The target is the protein-export chaperone SecB from a Gammaproteobacteria bacterium.

Target sequence: MARAKHASNKQIMIKKEIKAHIQIERIFLTKLEFETKNLRQGFDMKWRPKVGVEMTVSNTEIDDSEYEVSLEVKLDVALGSLDIFTVDVIQSGVFNVEDSPARQSILAAECPTILFPYAREAIDNVVIKATLPAIALAPINFREVVQRAMDENEPTVPRYTKPIVN

Starting nanobody, numbered sequentially along its chain: EVQLVESGGGLVQPGGSLRLSCAASGYVNRASEIGWYRQAPGKGREFVAAIDRGGSTTYADSVKGRFTISRDNSKNTVYLQMNSLRAEDTAVYYCAATFKVGITLEYWGQGTQVTVSS

Here is the predicted structure of the unmutated complex.
């Protein structure tokens, strides 16, 4: 009397692949540039800065399921028409993200969400060395940004570029 | 799922031709721009060519007249036709997709090797 032992577990494995998992291997700073201009003149002015912010998120696979994610933040800070300083920071991390349909969206949303407070700290740390108030960038909803990229309609507005300044 | 998969690399003699393909799947096929970059050993990444959703193309000076980027929307594939290849074109070629959605999102393929050698 023989019994068949074959059973397909493929459907069960597919369901488990939907549940994404992130492991943080390392968080590290790969670039920090800080340059001041007109700083002495700026010391005599009321602190009402105009802050331009540009951000870029990218990732690269460096091994099986292992990704380096980078968050670049560029700041241009002025008082009226007077340029005061610029910052260019790249905050990076190595993440293990399980193979799933959601992998690339996790790398574009949840990973930079983890990196953002480190980039924010790096920016504010150098700004206070110039005896200026911290910029204190507002949190960004990276998941919402990715959702806009996934939608068929082009983003019309609004831009999320309004930092909170103390 | 978002993927960019390059193919078509290989070994070719100087003066020869290759056609690279970049298959885009998931929402990256709606990217603002898809392009090609290359990196030779010991050198930084270099822009090669890009095509936007409207079909406008941009080329690095070093490849103008020799390389042609094109897009087949029915296959969600971007091509790089490389003619009159030279030894200095030897590099790993990467496909990249860029979204501008308040911030910039960059997506990269894993690369395909192109070697131009006698």
């Amino acid at each position: 009397m023989a019994r068949a032992k074959h059973a397909s577990n493929k459907q069960i494995m597919i369901k488990k692949e939907i549940k994404a998992h992130i492991q943080i291997e390392r968080i590290f700073l790969t670039k920090l540039e800080f340059e001041t201009k007109n700083l002495r003149q700026g010391f005599d002015m009321k602190w009402r800065p105009k802050v331009g912010v540009e951000m870029t998120v990218s990732n690269t696979e460096i091994d099986d399921s292992e990704y380096e994610v980078s968050l670049e933040v560029k700041l241009d800070v002025a008082l009226g028409s007077l340029d005061i300083f610029t910052v260019d920071v790249i905050q990076s991390g190595v993440f293990n993200v399980e193979d799933s349909p959601a992998r690339q969206s996790i790398l574009a949303a949840e990973c930079p969400t983890i990196l953002f407070p480190y980039a924010r700290e790096a920016i504010d740390n150098v700004v206070i060395k110039a005896t200026l108030p911290a910029i204190a960038l507002a949190p960004i909803n990276f998941r919402e940004v990715v959702q806009r990229a996934m939608d068929e309609n082009e983003p019309t507005v609004p831009r999320y570029t309004k930092p909170i300044v103390n | 799922e978002v993927q960019l998969v390059e193919s078509g690399g290989g070994l070719v003699q100087p003066g020869g031709s290759l056609r690279l393909s970049c298959a885009a799947s998931g929402y990256v096929n709606r990217a603002s721009e898809i392009g090609w970059y290359r990196q030779a050993p010991g050198k930084g990444r270099e822009f090669v060519a890009a095509i936007d959703r409207g079909g406008s193309t941009t080329y690095a000076d070093s490849v103008k007249g020799r390389f042609t980027i094109s897009r087949d929307n029915s296959k969600n594939t971007v091509y790089l036709q490389m003619n009159s290849l030279r030894a200095e074109d030897t590099a790993v070629y990467y496909c990249a997709a860029t979204f501008k959605v308040g911030i910039t999102l960059e997506y990269w393929g894993q690369g395909t090797q192109v070697t131009v050698s006698s």

All structures and binding outcomes below were predicted by computer, not measured.

Against the target, the S32D/K100Y variant was predicted to perform better than the starting design. Position 32, in CDR1, had no stable target contact before or after. In CDR3, K100 had also lacked one, and Y100 only grazed target K162. The pose shifted, but these contacts did not explain the gain. Both changes were carried forward.

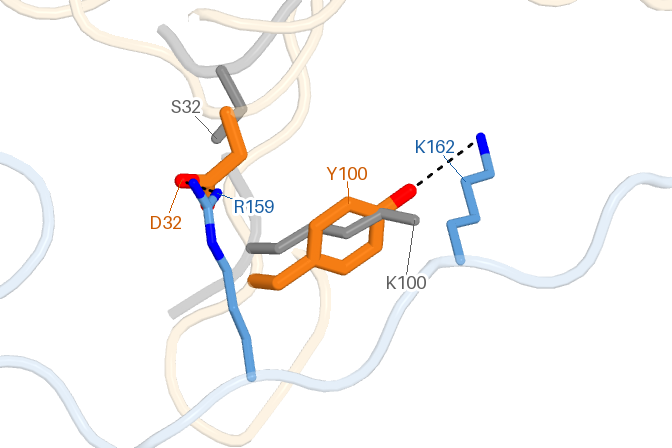
K100Y and S32D are shown with target R159 and K162, with old side chains in gray, new ones in orange and target residues in blue. Throughout, dashed lines are the polar contacts of just the one model drawn; the text follows the consensus of the predictions, so the two can differ.

The R30T/L105Y variant's predicted affinity sank below that of the running best. In CDR1, R30 had hydrogen-bonded to the backbone of target M150 and rested against E152, whereas T30 merely brushed target R159. In CDR3, L105 had lain against target V57, V145 and V146. The larger tyrosine kept V57 but traded the other two for packing and a hydrogen bond to the backbone of A108. The shifted binder gained contacts with target N59, while its Y27 left target A149 and M150 and its F99 left A149. This loss of helix packing may have outweighed the new bonds.

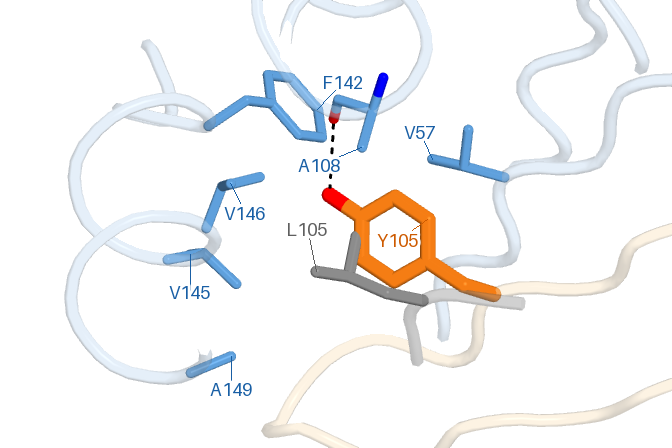
L105Y is shown with target V57, A108, V145 and V146.

The modelled grip of the D32E/L105E/Y107H variant on the target loosened sharply, and the binder could not be placed reliably. L105E put a carboxylate where leucine had met three target valines, probably a costly mismatch. However, the CDR3 tyrosine that had leaned on target A108 was also replaced, as was the noncontacting D32, so no single cause was established.

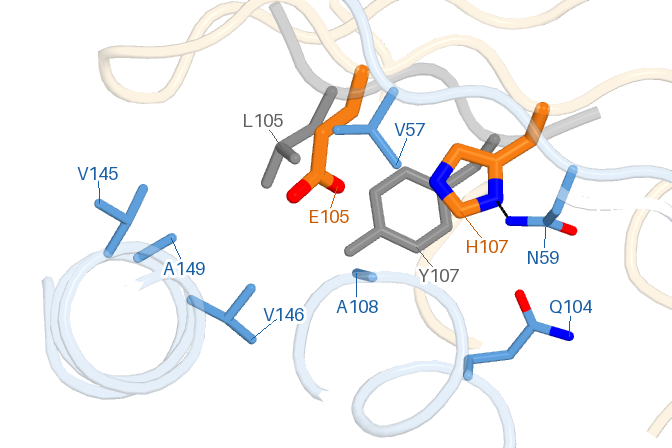
L105E and Y107H are shown with target V57, A108, V145 and V146.

The binder was altered by N29A and V101D, and its predicted grip was thereby tightened. In CDR3, V101 had contacted target V145 and A149 and made a backbone hydrogen bond to R148. D101 instead formed a salt bridge with that arginine, while binder E106 lost its contact with target S58. Charge pairing was a plausible source of the gain, although N29A, with no steady contact on either side of the change, was not tested separately. Both changes were kept.

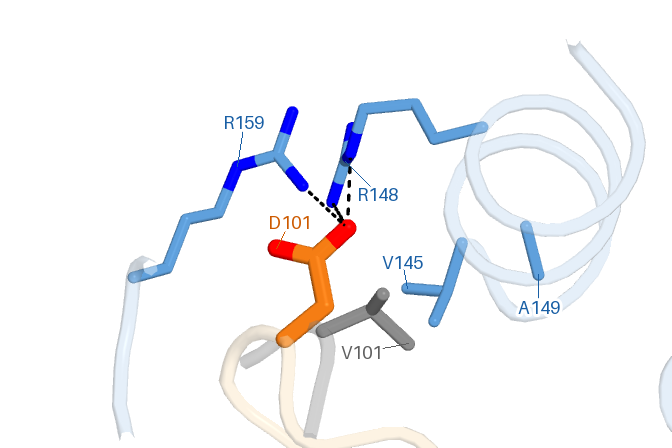
V101D is shown with target V145, R148 and A149.

Once R30N, A50N and D52E were introduced, the computed interaction weakened greatly. In the running best, R30 had both bonded to the backbone of target M150 and formed a salt bridge with E152. The shorter, neutral asparagine scarcely reached E152, and the pose moved. CDR2 positions 50 and 52 had no lasting target contacts in either design, but those changes could have contributed by altering the binder's own shape.

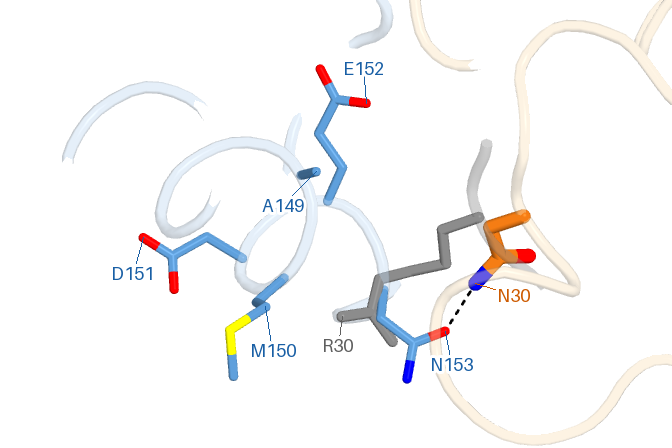
R30N is shown with target M150, E152 and N153.

Against the target, the R30S/Y107P variant was predicted to perform far worse than the running best. No reliable pose emerged. The changes removed the arginine that had engaged target M150 and E152 and the ring that had covered target A108. Proline also restricts the backbone and might have distorted the adjacent CDR3 stretch, where T104 and E106 had paired with the target strand at M55 and V57.

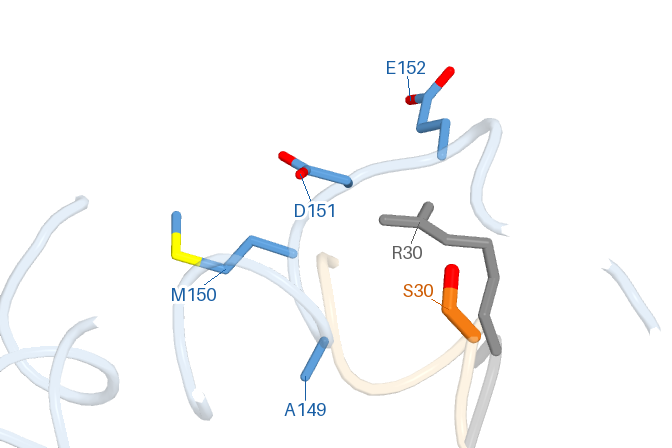
R30S is overlaid on the earlier design's pose, beside target M150 and E152.

The Y27W/R30Y variant's predicted affinity fell far below that of the running best. In CDR1, Y27 had rested on target A149 and M150, next to the target residues engaged by R30. Two bulky replacement rings may have fitted poorly at this helix end, but the complex was too uncertain to assign new contacts.

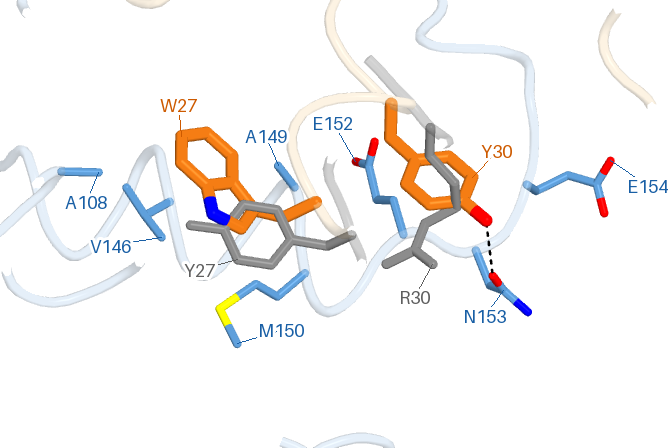
Y27W and R30Y are shown with target A149, M150 and E152.

The modelled grip of the D101N/I103T/Y107S variant loosened greatly, leaving no trustworthy pose. Asparagine lacked the charge that had paired with target R148. Threonine was smaller and more polar than I103, which had nestled against target M55, F142 and V145, and serine offered no ring to target A108. Any of these differences could have mattered.

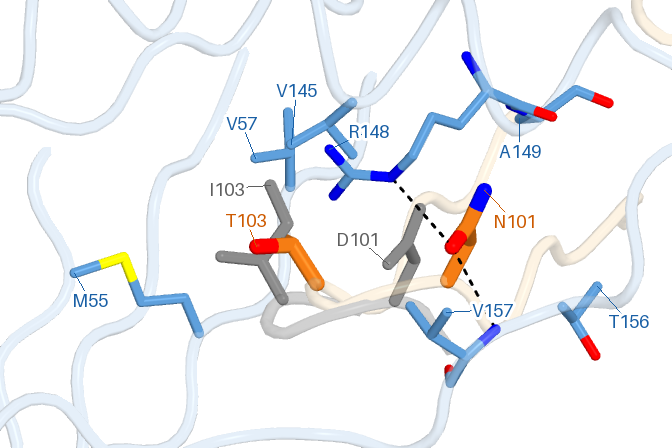
D101N and I103T are shown with target M55, V145 and R148.

The binder was altered by Y27F, T58N and Y100L, and its predicted grip stayed about as it was. In a shifted pose, F27 kept target M150 and exchanged A149 for Q104 and S105. L100 settled against target Y160, which the tyrosine had only skimmed, and binder position 58 still had no steady contact. Binder L105 gained target A108, and binder E106 gained target S58 and a backbone bond to N59. The extra contacts brought no clear benefit, and the changes were not kept.

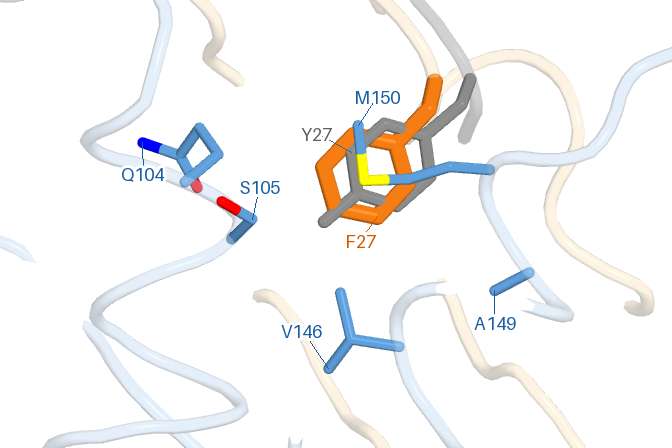
Y27F is shown with target Q104, S105, A149 and M150.

Once Y27G and A50S were introduced, the computed interaction weakened severely, and the binder's placement became uncertain. Unlike phenylalanine, glycine left no side chain to cover target M150, and it may also have made CDR1 more flexible. Binder A50 had made no stable target contact, though an indirect effect of serine could not be excluded.

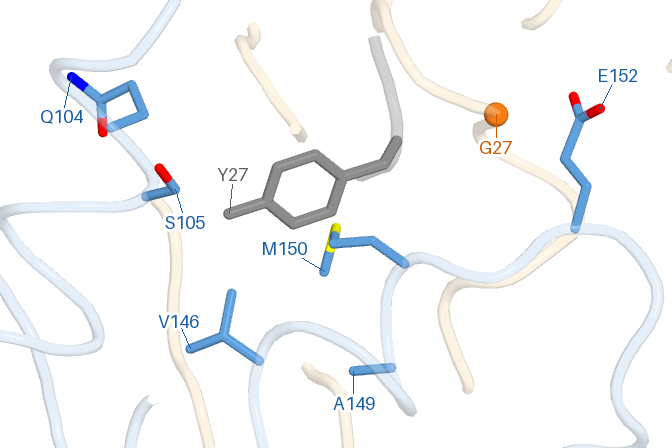
Y27G is shown with target Q104, A149 and M150.

Against the target, the R53S/T58E/T98K variant was predicted to perform better than the running best. In CDR2, R53 had lightly touched target P155, and none of the three new residues contacted the target steadily. Binder E106 regained its packing against target S58, but the contacts otherwise left the improvement unexplained. All three changes were carried forward.

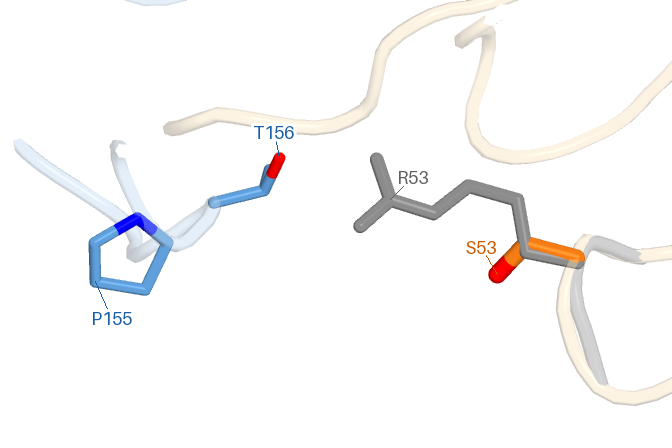
R53S is shown with target P155 and T156.

The R30N/L105I variant's predicted affinity stayed roughly level with the running best. N30 lay against target N153 in place of M150 and E152. I105 kept target V146 and gained A108, but gave up V57 and V145. As the pose shifted, the binder's N-terminal E1 and V2 found target Y67 and E61, while V2 left target Q104 and Y27 left target A149. The new contacts may have offset the losses, so R30 appeared replaceable in this setting. Neither change was retained.

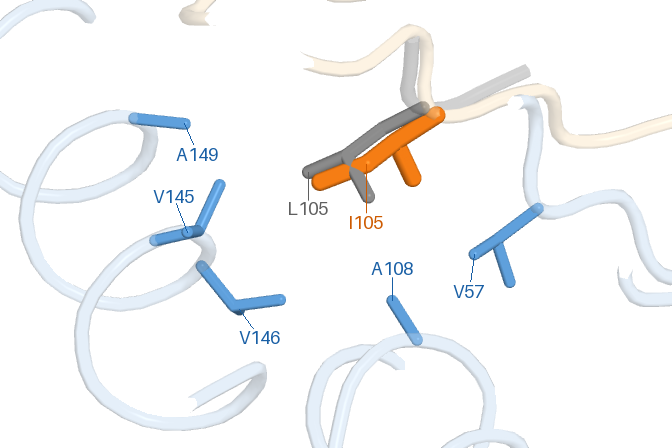
L105I is shown with target V57, A108, V145 and V146.

The modelled grip of the T104D/L105M/E106V variant loosened drastically, with no dependable pose. T104 had formed backbone hydrogen bonds with target M55 and V57, and E106 with V57, while L105 between them faced the target valines. Backbone bonds do not require particular side chains, but aspartate favors strand geometry less than threonine does. Replacing all three residues may have disturbed both pairing and packing.

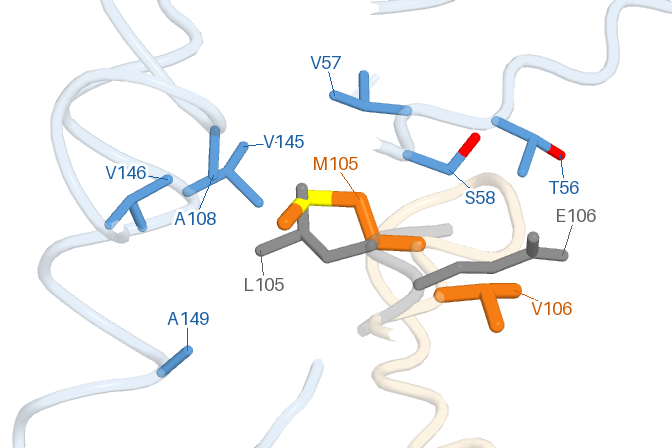
L105M and E106V are overlaid on the earlier design's pose, beside target T56, V57, S58 and V146.

The binder was altered by D32N, Y100K and D101V, and its predicted grip was thereby loosened. The pose shifted, and N32 lacked the contact that D32 had by then acquired with target T156. Neither residue at position 100 held a steady contact. V101 recovered its backbone bond to target R148 and its packing against A149, but the salt bridge was gone. This agreed with the earlier gain on introducing D101, again without isolating it.

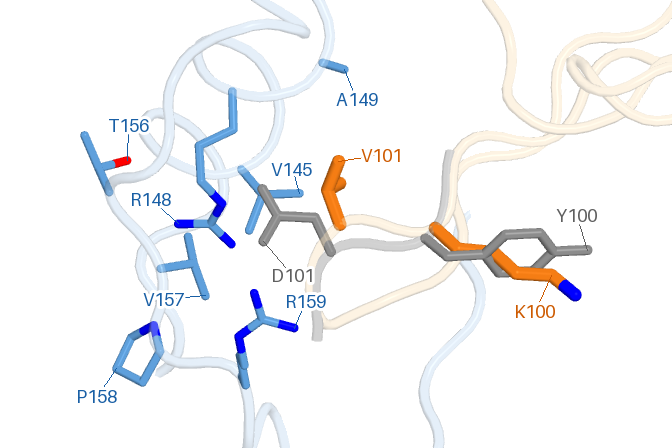
D101V and Y100K are shown with target V145, R148, A149 and T156.

Once R30S and Y107G were introduced, the computed interaction weakened greatly, and no credible pose remained. As with R30S/Y107P, the side chains that had met target M150, E152 and A108 were removed together. A similar loss without proline suggested that proline's rigidity was not needed to explain the earlier result.

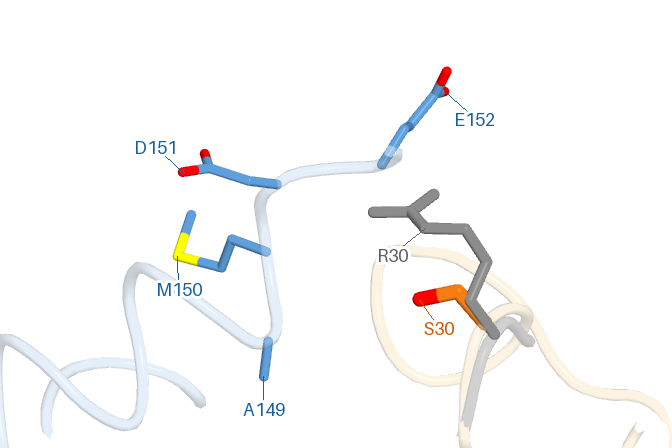
R30S is superposed on the earlier design's pose, near target A149, M150 and E152.

Against the target, the F99L/Y100T/L105I variant was predicted to perform far worse than the running best. F99 had pressed against target A149, which L99 hardly reached, and I105 made only glancing contact with target A108 and the valines that leucine had covered. Position 100 remained unengaged. In the shifted pose, binder R30 lost target M150 and E152, and binder I103 lost target V145. Since L105I had been tolerated alongside R30N, the loss probably reflected the other changes or the combination.

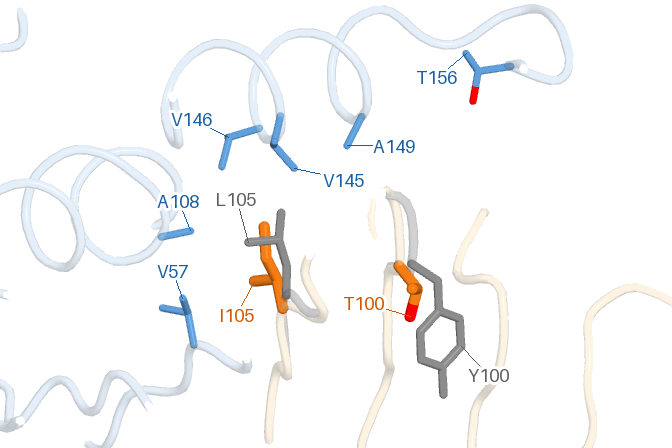
L105I and Y100T are shown with target V57, V145, V146 and T156.

The best design overall was the one reached with R53S/T58E/T98K, which also carried N29A, S32D, K100Y and V101D. It was predicted to bind far better than the starting design, with a confidently modelled interface.

Final sequence: EVQLVESGGGLVQPGGSLRLSCAASGYVARADEIGWYRQAPGKGREFVAAIDSGGSTEYADSVKGRFTISRDNSKNTVYLQMNSLRAEDTAVYYCAAKFYDGITLEYWGQGTQVTVSS

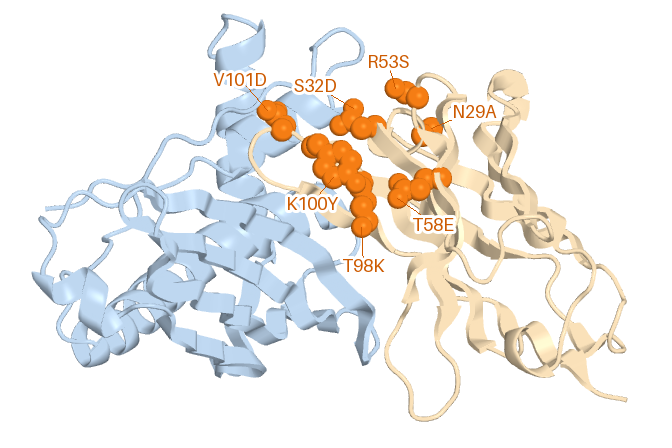
The whole final complex is shown with the target in pale blue, the binder in pale orange and the side chains that differ from the start as orange spheres.

Overall, the predictions favored a binder whose CDR3 paired with the target strand at M55 to V57, through the backbones of T104 and E106, while presenting nonpolar side chains to the strand and neighboring helix. Binder I103 covered target M55, F142 and V145, and binder L105 covered target V57, V145 and V146. Around them, the favored designs kept aromatic residues at binder positions 27, 99 and 107, against target M150, A149 and A108. They also placed an aspartate at binder position 101 opposite target R148, and an arginine at position 30 beside target M150 and E152, although asparagine was tolerated there in one combination.

The predictions disfavored variants that put glutamate or tyrosine at binder position 105, made position 103 polar, rewrote positions 104 to 106 together, or replaced the aromatic residues with smaller, nonaromatic ones. Because every variant combined changes, these preferences for individual positions remain inferences.